Our starting design is an antibody Fv, modelled against a winged helix DNA-binding domain-containing protein from Actinomycetes. Every structure and binding change we'll discuss is a computer prediction, not a laboratory observation.

Here is the target: MNSTNRRHPRLDLNPAFTNPLRFSLMAALSGAESLTFKYARDFLDTTDSTLSKHISALEELGYVQVSKGFAGKFPQTSIKLSGAGKRAWRDHLDVLRAIAQSGPAPS

And here is the starting design: VH: EVTLKESGPALVKPTQTLTLTCTFSGFSHDDLFPVIGWIRQPPGKALEWLANIYLSDKKRYNPSLKNRLTISKDTSKNQVVLTMTNMDPVDTATYYCARSEVASFNVWGQGTMVTVSS VL: DIQMTQSPSSLSASVGDRVTITCLASEDIYGQLAWYQQKPGKAPKLLIYAAYRLQSGVPSRFSGSGSGTDYTLTISSLQPEDFATYYCQQAYKYPLTFGGGTKVEIK

Modelled complex:
Amino acid sequence: MNSTNRRHPRLDLNPAFTNPLRFSLMAALSGAESLTFKYARDFLDTTDSTLSKHISALEELGYVQVSKGFAGKFPQTSIKLSGAGKRAWRDHLDVLRAIAQSGPAPS
Amino acid sequence: EVTLKESGPALVKPTQTLTLTCTFSGFSHDDLFPVIGWIRQPPGKALEWLANIYLSDKKRYNPSLKNRLTISKDTSKNQVVLTMTNMDPVDTATYYCARSEVASFNVWGQGTMVTVSS
Amino acid sequence: DIQMTQSPSSLSASVGDRVTITCLASEDIYGQLAWYQQKPGKAPKLLIYAAYRLQSGVPSRFSGSGSGTDYTLTISSLQPEDFATYYCQQAYKYPLTFGGGTKVEIK
């Protein structure tokens, strides 16, 4: 492939992360080993149904893993980034950085 | 490095139930359980997706085969099991398990040929 | 269900040729397309995911492009080990579906 087919870096943005809540969820997960559903909901100022919908979408894309278990006797759902999710997030941040740095040079 | 291997019978009679097991190893410490899918390929024909299973136990099935397929997992044995009922000669194919990331299959087993014949 | 139509179904080429394979989706798949290589008696191998992203370990002579319903796999300089059958797969919507394949043969 010839290298003269350069694309604007915005074309490399991951569309799964453009929704503001999803973007914020990915950021929160990247800073932690895992989050409980309740903690993530409260941290992101959202509802059970809205958060569940976004987690389900990210799970199907392979970006998050959802564990259902117990903390003592109480049911608990935990969410973490998968390896693919970590890579996709890092790539997305690199694209955002490239966009921020891509302005025309004044020279 | 993730590796996968299919196991099950090579020959099944019409109307019998096929049970295939995918055994996997080597997935990253970052991944609690890989997303595993099953794909089949009749001799000389294209690939057909059958089912996926997730850590949460969410399951997706090809709707053309939904009434015939069951997928399950055993996380302690690193195994995923596919059951397909009422086998017919048209189901003769190589059956693969594969790891799914971003709904793309980035690691495949070697495949197991299943022949459905009287 | 999203139908995937590959063309051509087969082609003959010489080592060093530029090879182009196309894949047409029956509806927009928003860049969520994978390409696989399969040699006789072997399992498929992922080459390209998300339309243009090269899987780890895949030579840079392979590239993907396209958007909407029209996608292309390009091999910039065909090598002896590239004689195989190639499949596209849409990763946008369940059920996941594959193209019919393109057999690349030595001329």

Residues are numbered sequentially along each chain, not by an antibody scheme. VH makes most of the contacts. Its first loop meets target Q65, K80, G83 and K86, its second covers target S56, E59, E60 and V66, and its third reaches target L61, Y63, A84 and R87. VL touches target L11, D12 and E60. We compare each candidate with the template, the best design so far.

## Candidate 1: VH Y54→E

VH Y54, in the second loop, rests against target E59 and E60. Bottom line on Y54→E: much poorer predicted binding, so the template stays. No reliable pose emerges. Glutamate probably loses the ring's packing while bringing negative charge toward an acidic patch.

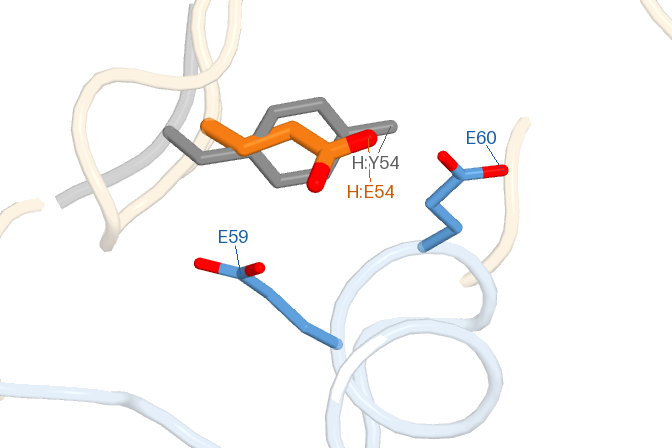
VH Y54→E overlaid on the template's pose, with the old side chain gray, the new one orange, and target E59 and E60 blue. Dashes in these pictures mark polar contacts in a single prediction; the text goes by what most predictions agree on, which may be fewer bonds.

## Candidate 2: VL Y94→F

VL Y94, in that chain's third loop, lies against target E60. Effect on affinity of Y94→F: essentially none expected, and we keep the template. Phenylalanine preserves the packing, suggesting the hydroxyl adds little, although VH K58 loses its hydrogen bond to the backbone of target S56.

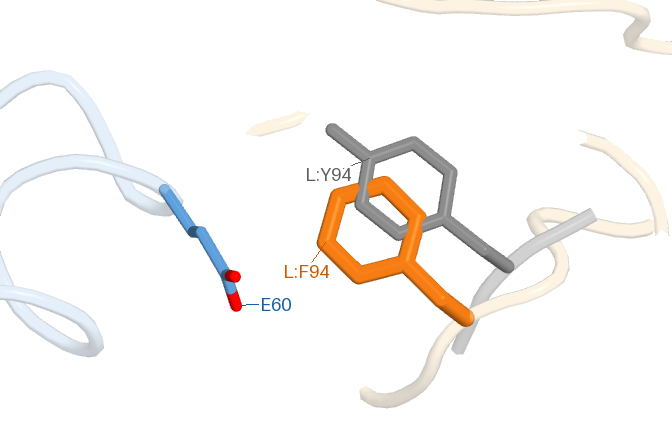
VL Y94→F beside target E60.

## Candidate 3: VH Y54→H and S56→K

VH Y54 contacts target E59 and E60, while VH S56 hydrogen-bonds to target E59 and touches V66. Here's what Y54→H with S56→K does to this binder: it sharply lowers predicted affinity. We keep neither edit. The pose is uncertain; the smaller ring may pack poorly or the lysine may crowd its site, but we can't separate the two.

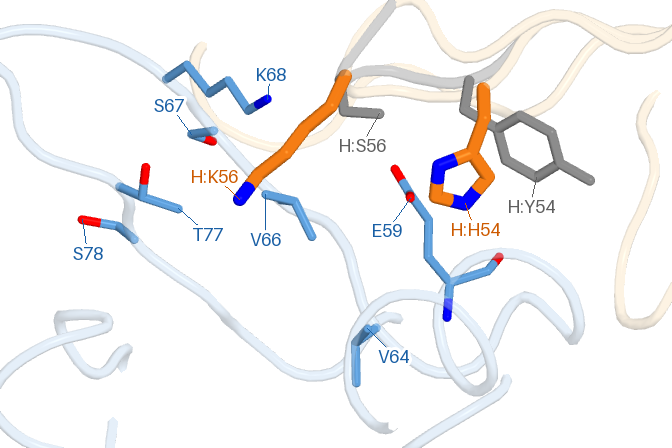
VH Y54→H and S56→K overlaid on the template's pose, with target residues including E59, V64 and V66.

## Candidate 4: VH L55→G

VH L55 leans on V66, in a target strand. In this model, L55→G appears to leave the binder far worse at binding the target, so leucine stays. There is no dependable pose to inspect. Glycine removes the hydrophobic side chain and may also loosen the loop.

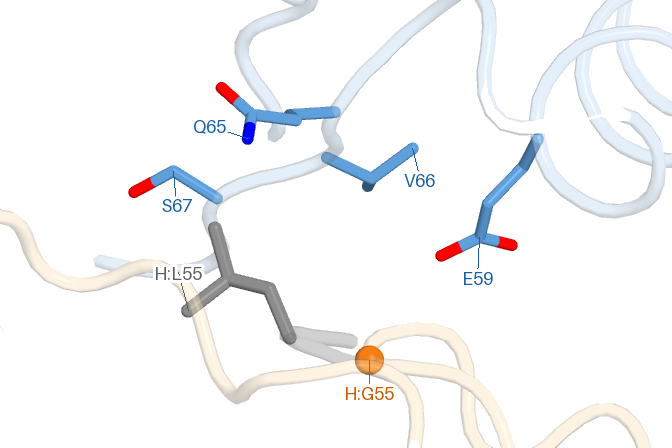
VH L55→G near target E59, Q65, V66 and S67.

## Candidate 5: VH D30→E and K58→F

In the first loop, VH D30 forms a salt bridge with target K86 and a backbone hydrogen bond to K80. In the second, VH K58 makes salt bridges with target E59 and E60 and hydrogen-bonds to target S56. Bottom line on D30→E with K58→F: far weaker computed binding, and the template stands. The model can't place this candidate confidently. Losing lysine's charge is a plausible cause, though the pair doesn't isolate it.

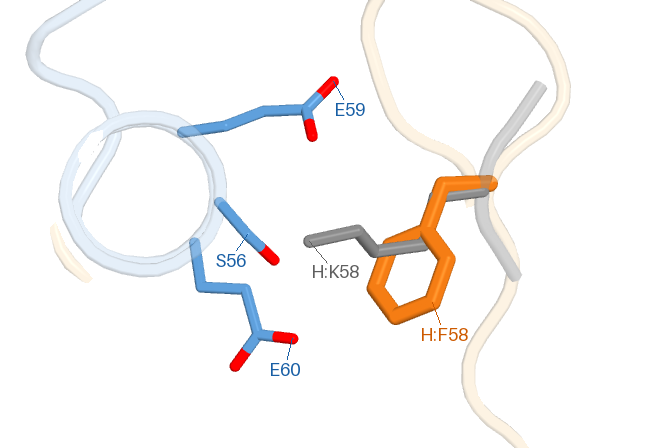
VH K58→F overlaid on the template's pose, with target S56, E59 and E60.

## Candidate 6: VH K58→Y

Now VH K58, the partner of target S56, E59 and E60, changes alone. Predicted effect on affinity of K58→Y: strongly detrimental, so we retain lysine. Again, no trustworthy pose results. Tyrosine can hydrogen-bond, but that probably can't compensate for the missing salt bridges.

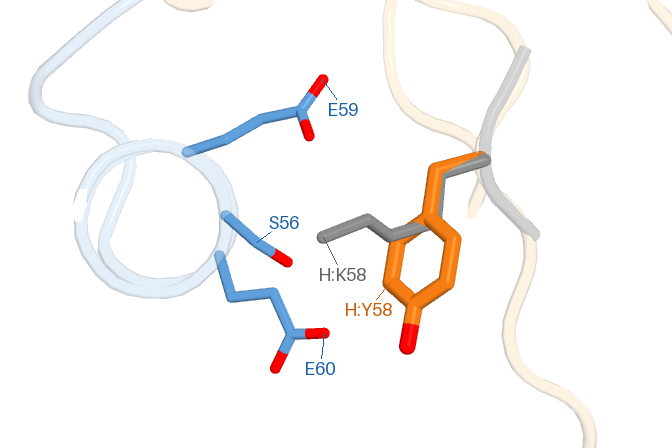
VH K58→Y overlaid on the template's pose, with target S56, E59 and E60.

## Candidate 7: VH A103→K

VH A103, in the third loop, only grazes target L61. Here's what A103→K does to this binder: it raises predicted affinity, and this becomes the template. The lysine forms a salt bridge with target E60, and VH L55 gains contact with target Q65. A long, positive side chain seems to reach acidic surface that alanine leaves unused.

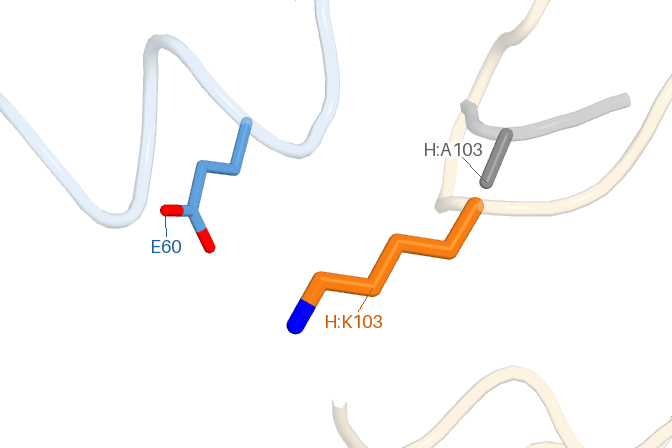
VH A103→K beside target E60.

## Candidate 8: VL Y94→S

In this template, VL Y94 hardly meets target E60. In the model, Y94→S appears to leave the binder better at binding the target, so we carry it forward. Serine makes no lasting target contact, but VH S56 gains a backbone hydrogen bond to target E59. Removing the ring, which phenylalanine retained, may let VH settle more closely.

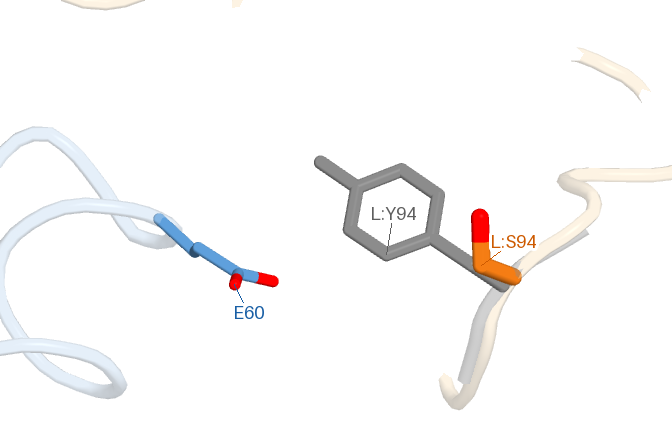
VL Y94→S with target E60.

## Candidate 9: VH L55→V

VH L55 now rests on both Q65 and V66 of the target. Bottom line on L55→V: much poorer modelled binding, and the template holds. The model finds no convincing pose. Since valine fares badly too, hydrophobicity alone seems insufficient; leucine's reach and shape probably matter.

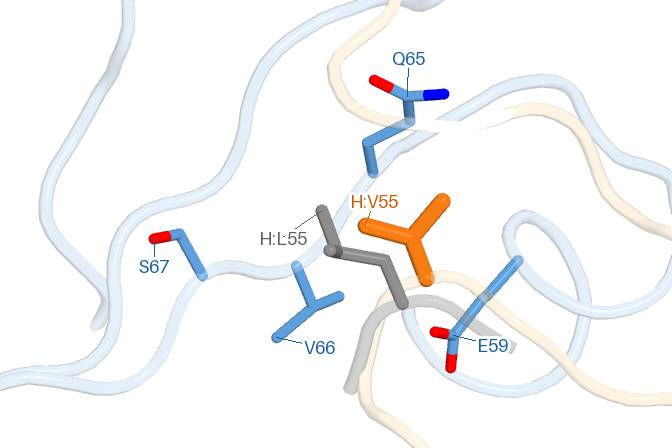
VH L55→V near target E59, Q65, V66 and S67.

## Candidate 10: VH D30→E

VH D30 lies against target K86, pairs with its charge, and bonds through its own backbone to target K80. Effect on affinity of D30→E alone: little or none expected, so aspartate stays. Glutamate keeps the salt bridge and hydrogen bond, while its packing shifts to target G83. Either acid seems to fit, which points toward K58→F as the trouble in candidate 5.

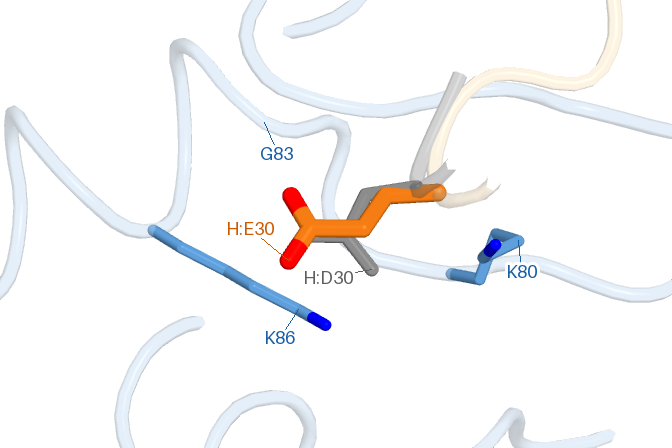
VH D30→E with target K80, G83 and K86.

## Candidate 11: VH K58→S and R60→S

VH K58 engages target S56, E59 and E60, and nearby VH R60 also forms a salt bridge with E60. Here's what swapping both for serine does: it greatly lowers computed affinity. Neither edit goes forward. We get no reliable pose, but short, neutral side chains would presumably leave the target's glutamates with less countercharge.

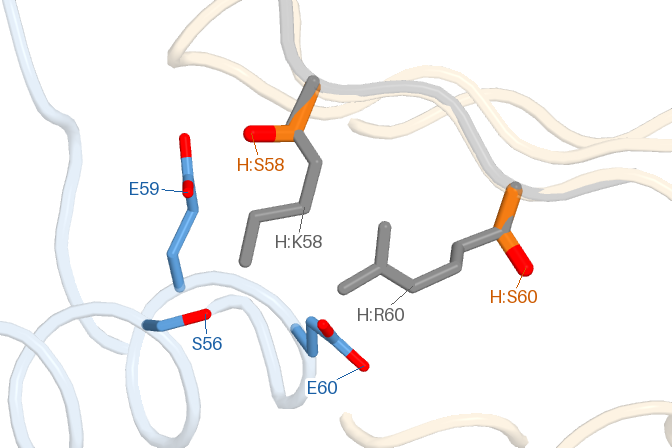
VH K58→S and R60→S overlaid on the template's pose, with target S56, E59 and E60.

## Candidate 12: VH F33→W

VH F33, in the first loop, hydrogen-bonds through its backbone to target Q65. In this model, F33→W appears to leave the binder much worse at binding, so the template is unchanged. That bond survives. VH D30 loses its packing against target K86, yet VH K103 gains packing against target E60, and VH R99 no longer sits near the like-charged target R87. These contacts don't explain so large a drop; perhaps the bigger ring strains the loop.

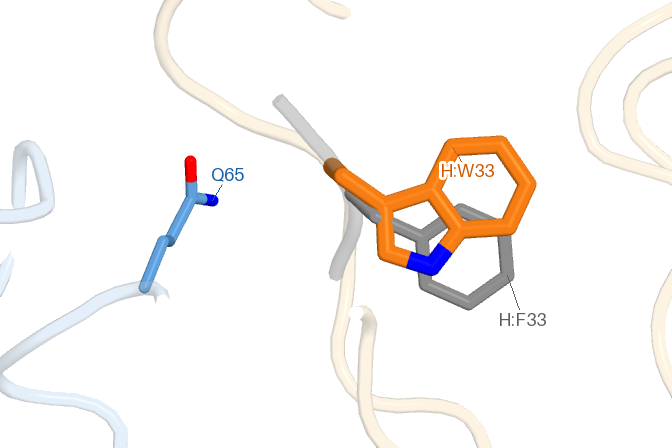
VH F33→W beside target Q65.

## Candidate 13: VH H29→K and VL R53→K

VH H29, in the first loop, has no persistent target contact. VL R53, in its chain's second loop, hydrogen-bonds to the backbone of target D12. Bottom line on H29→K with R53→K: improved predicted binding, and both join the template. Neither lysine touches the target consistently. VH R99 is no longer close to target R87, which might ease repulsion, but that also happens in candidate 12. The gain remains unexplained, and neither edit alone gets the credit.

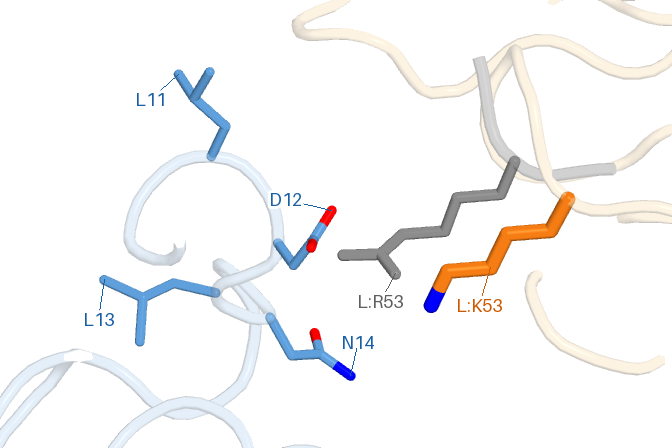
VL R53→K near target L11, D12, L13 and N14.

## Candidate 14: VH L32→F

VH L32, in the first loop, nestles against target K80 and makes a backbone hydrogen bond to Q65. Expected effect on affinity of L32→F: detrimental, so we keep leucine. Phenylalanine merely brushes both target residues, and the bond disappears. The rigid ring probably fits this strand surface less well.

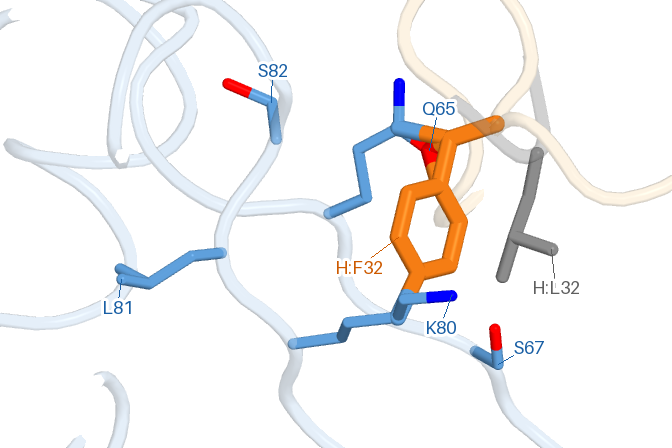
VH L32→F with target Q65, S67, K80, L81 and S82.

## Candidate 15: VH K58→L

VH K58 still hydrogen-bonds to target S56 and pairs with E59 and E60. Here's what K58→L does to this binder: it lowers predicted affinity steeply, and the template stays. Leucine still lies against target E60, but the hydrogen bonds and salt bridges vanish. That suggests lysine's charged tip is what this site needs.

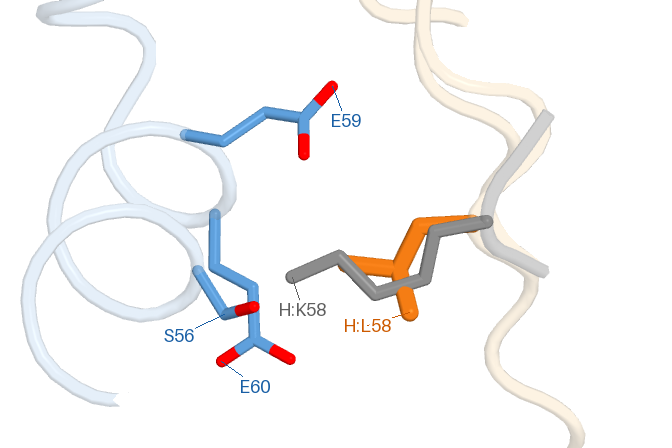
VH K58→L with target S56, E59 and E60.

## The overall best design

The best design carries VH H29→K and A103→K with VL R53→K and Y94→S. It has a confidently modelled interface and is predicted to bind far better than the start.

Here is its sequence: VH: EVTLKESGPALVKPTQTLTLTCTFSGFSKDDLFPVIGWIRQPPGKALEWLANIYLSDKKRYNPSLKNRLTISKDTSKNQVVLTMTNMDPVDTATYYCARSEVKSFNVWGQGTMVTVSS VL: DIQMTQSPSSLSASVGDRVTITCLASEDIYGQLAWYQQKPGKAPKLLIYAAYKLQSGVPSRFSGSGSGTDYTLTISSLQPEDFATYYCQQAYKSPLTFGGGTKVEIK

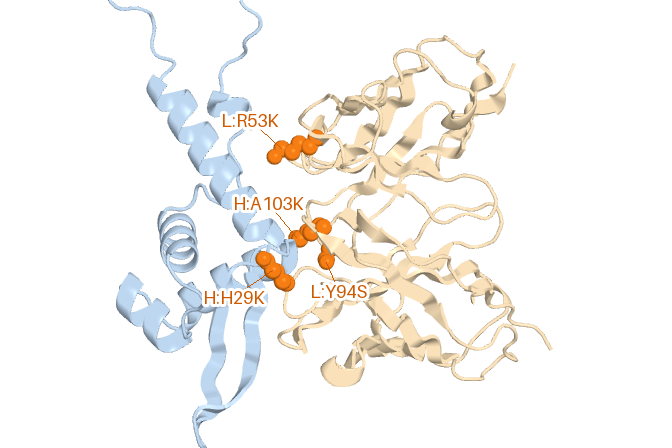
The whole final complex, with the target pale blue, the binder pale orange, and side chains that differ from the start as orange spheres.

So what does this target want? The predictions favor positive charge facing its helical E59 and E60, most clearly lysine at VH 58. VH R60 pairs there too, though it is never edited alone. Lysine is also favored at VH 103, although in the final model it rests on target L61 without its earlier salt bridge.

Around those charges, the predictions favor a close fit: tyrosine at VH 54, phenylalanine at VH 33, and leucines at VH 32 and 55 against the target's strands. Either acid at VH 30 can partner target K86, and VL 94 does better with a small serine. Lysines at VH 29 and VL 53 are supported only as a pair.

For predicted affinity, avoid neutral replacements at VH 58, an acid at VH 54, shorter side chains at VH 55, and bulkier ones at VH 32 or 33.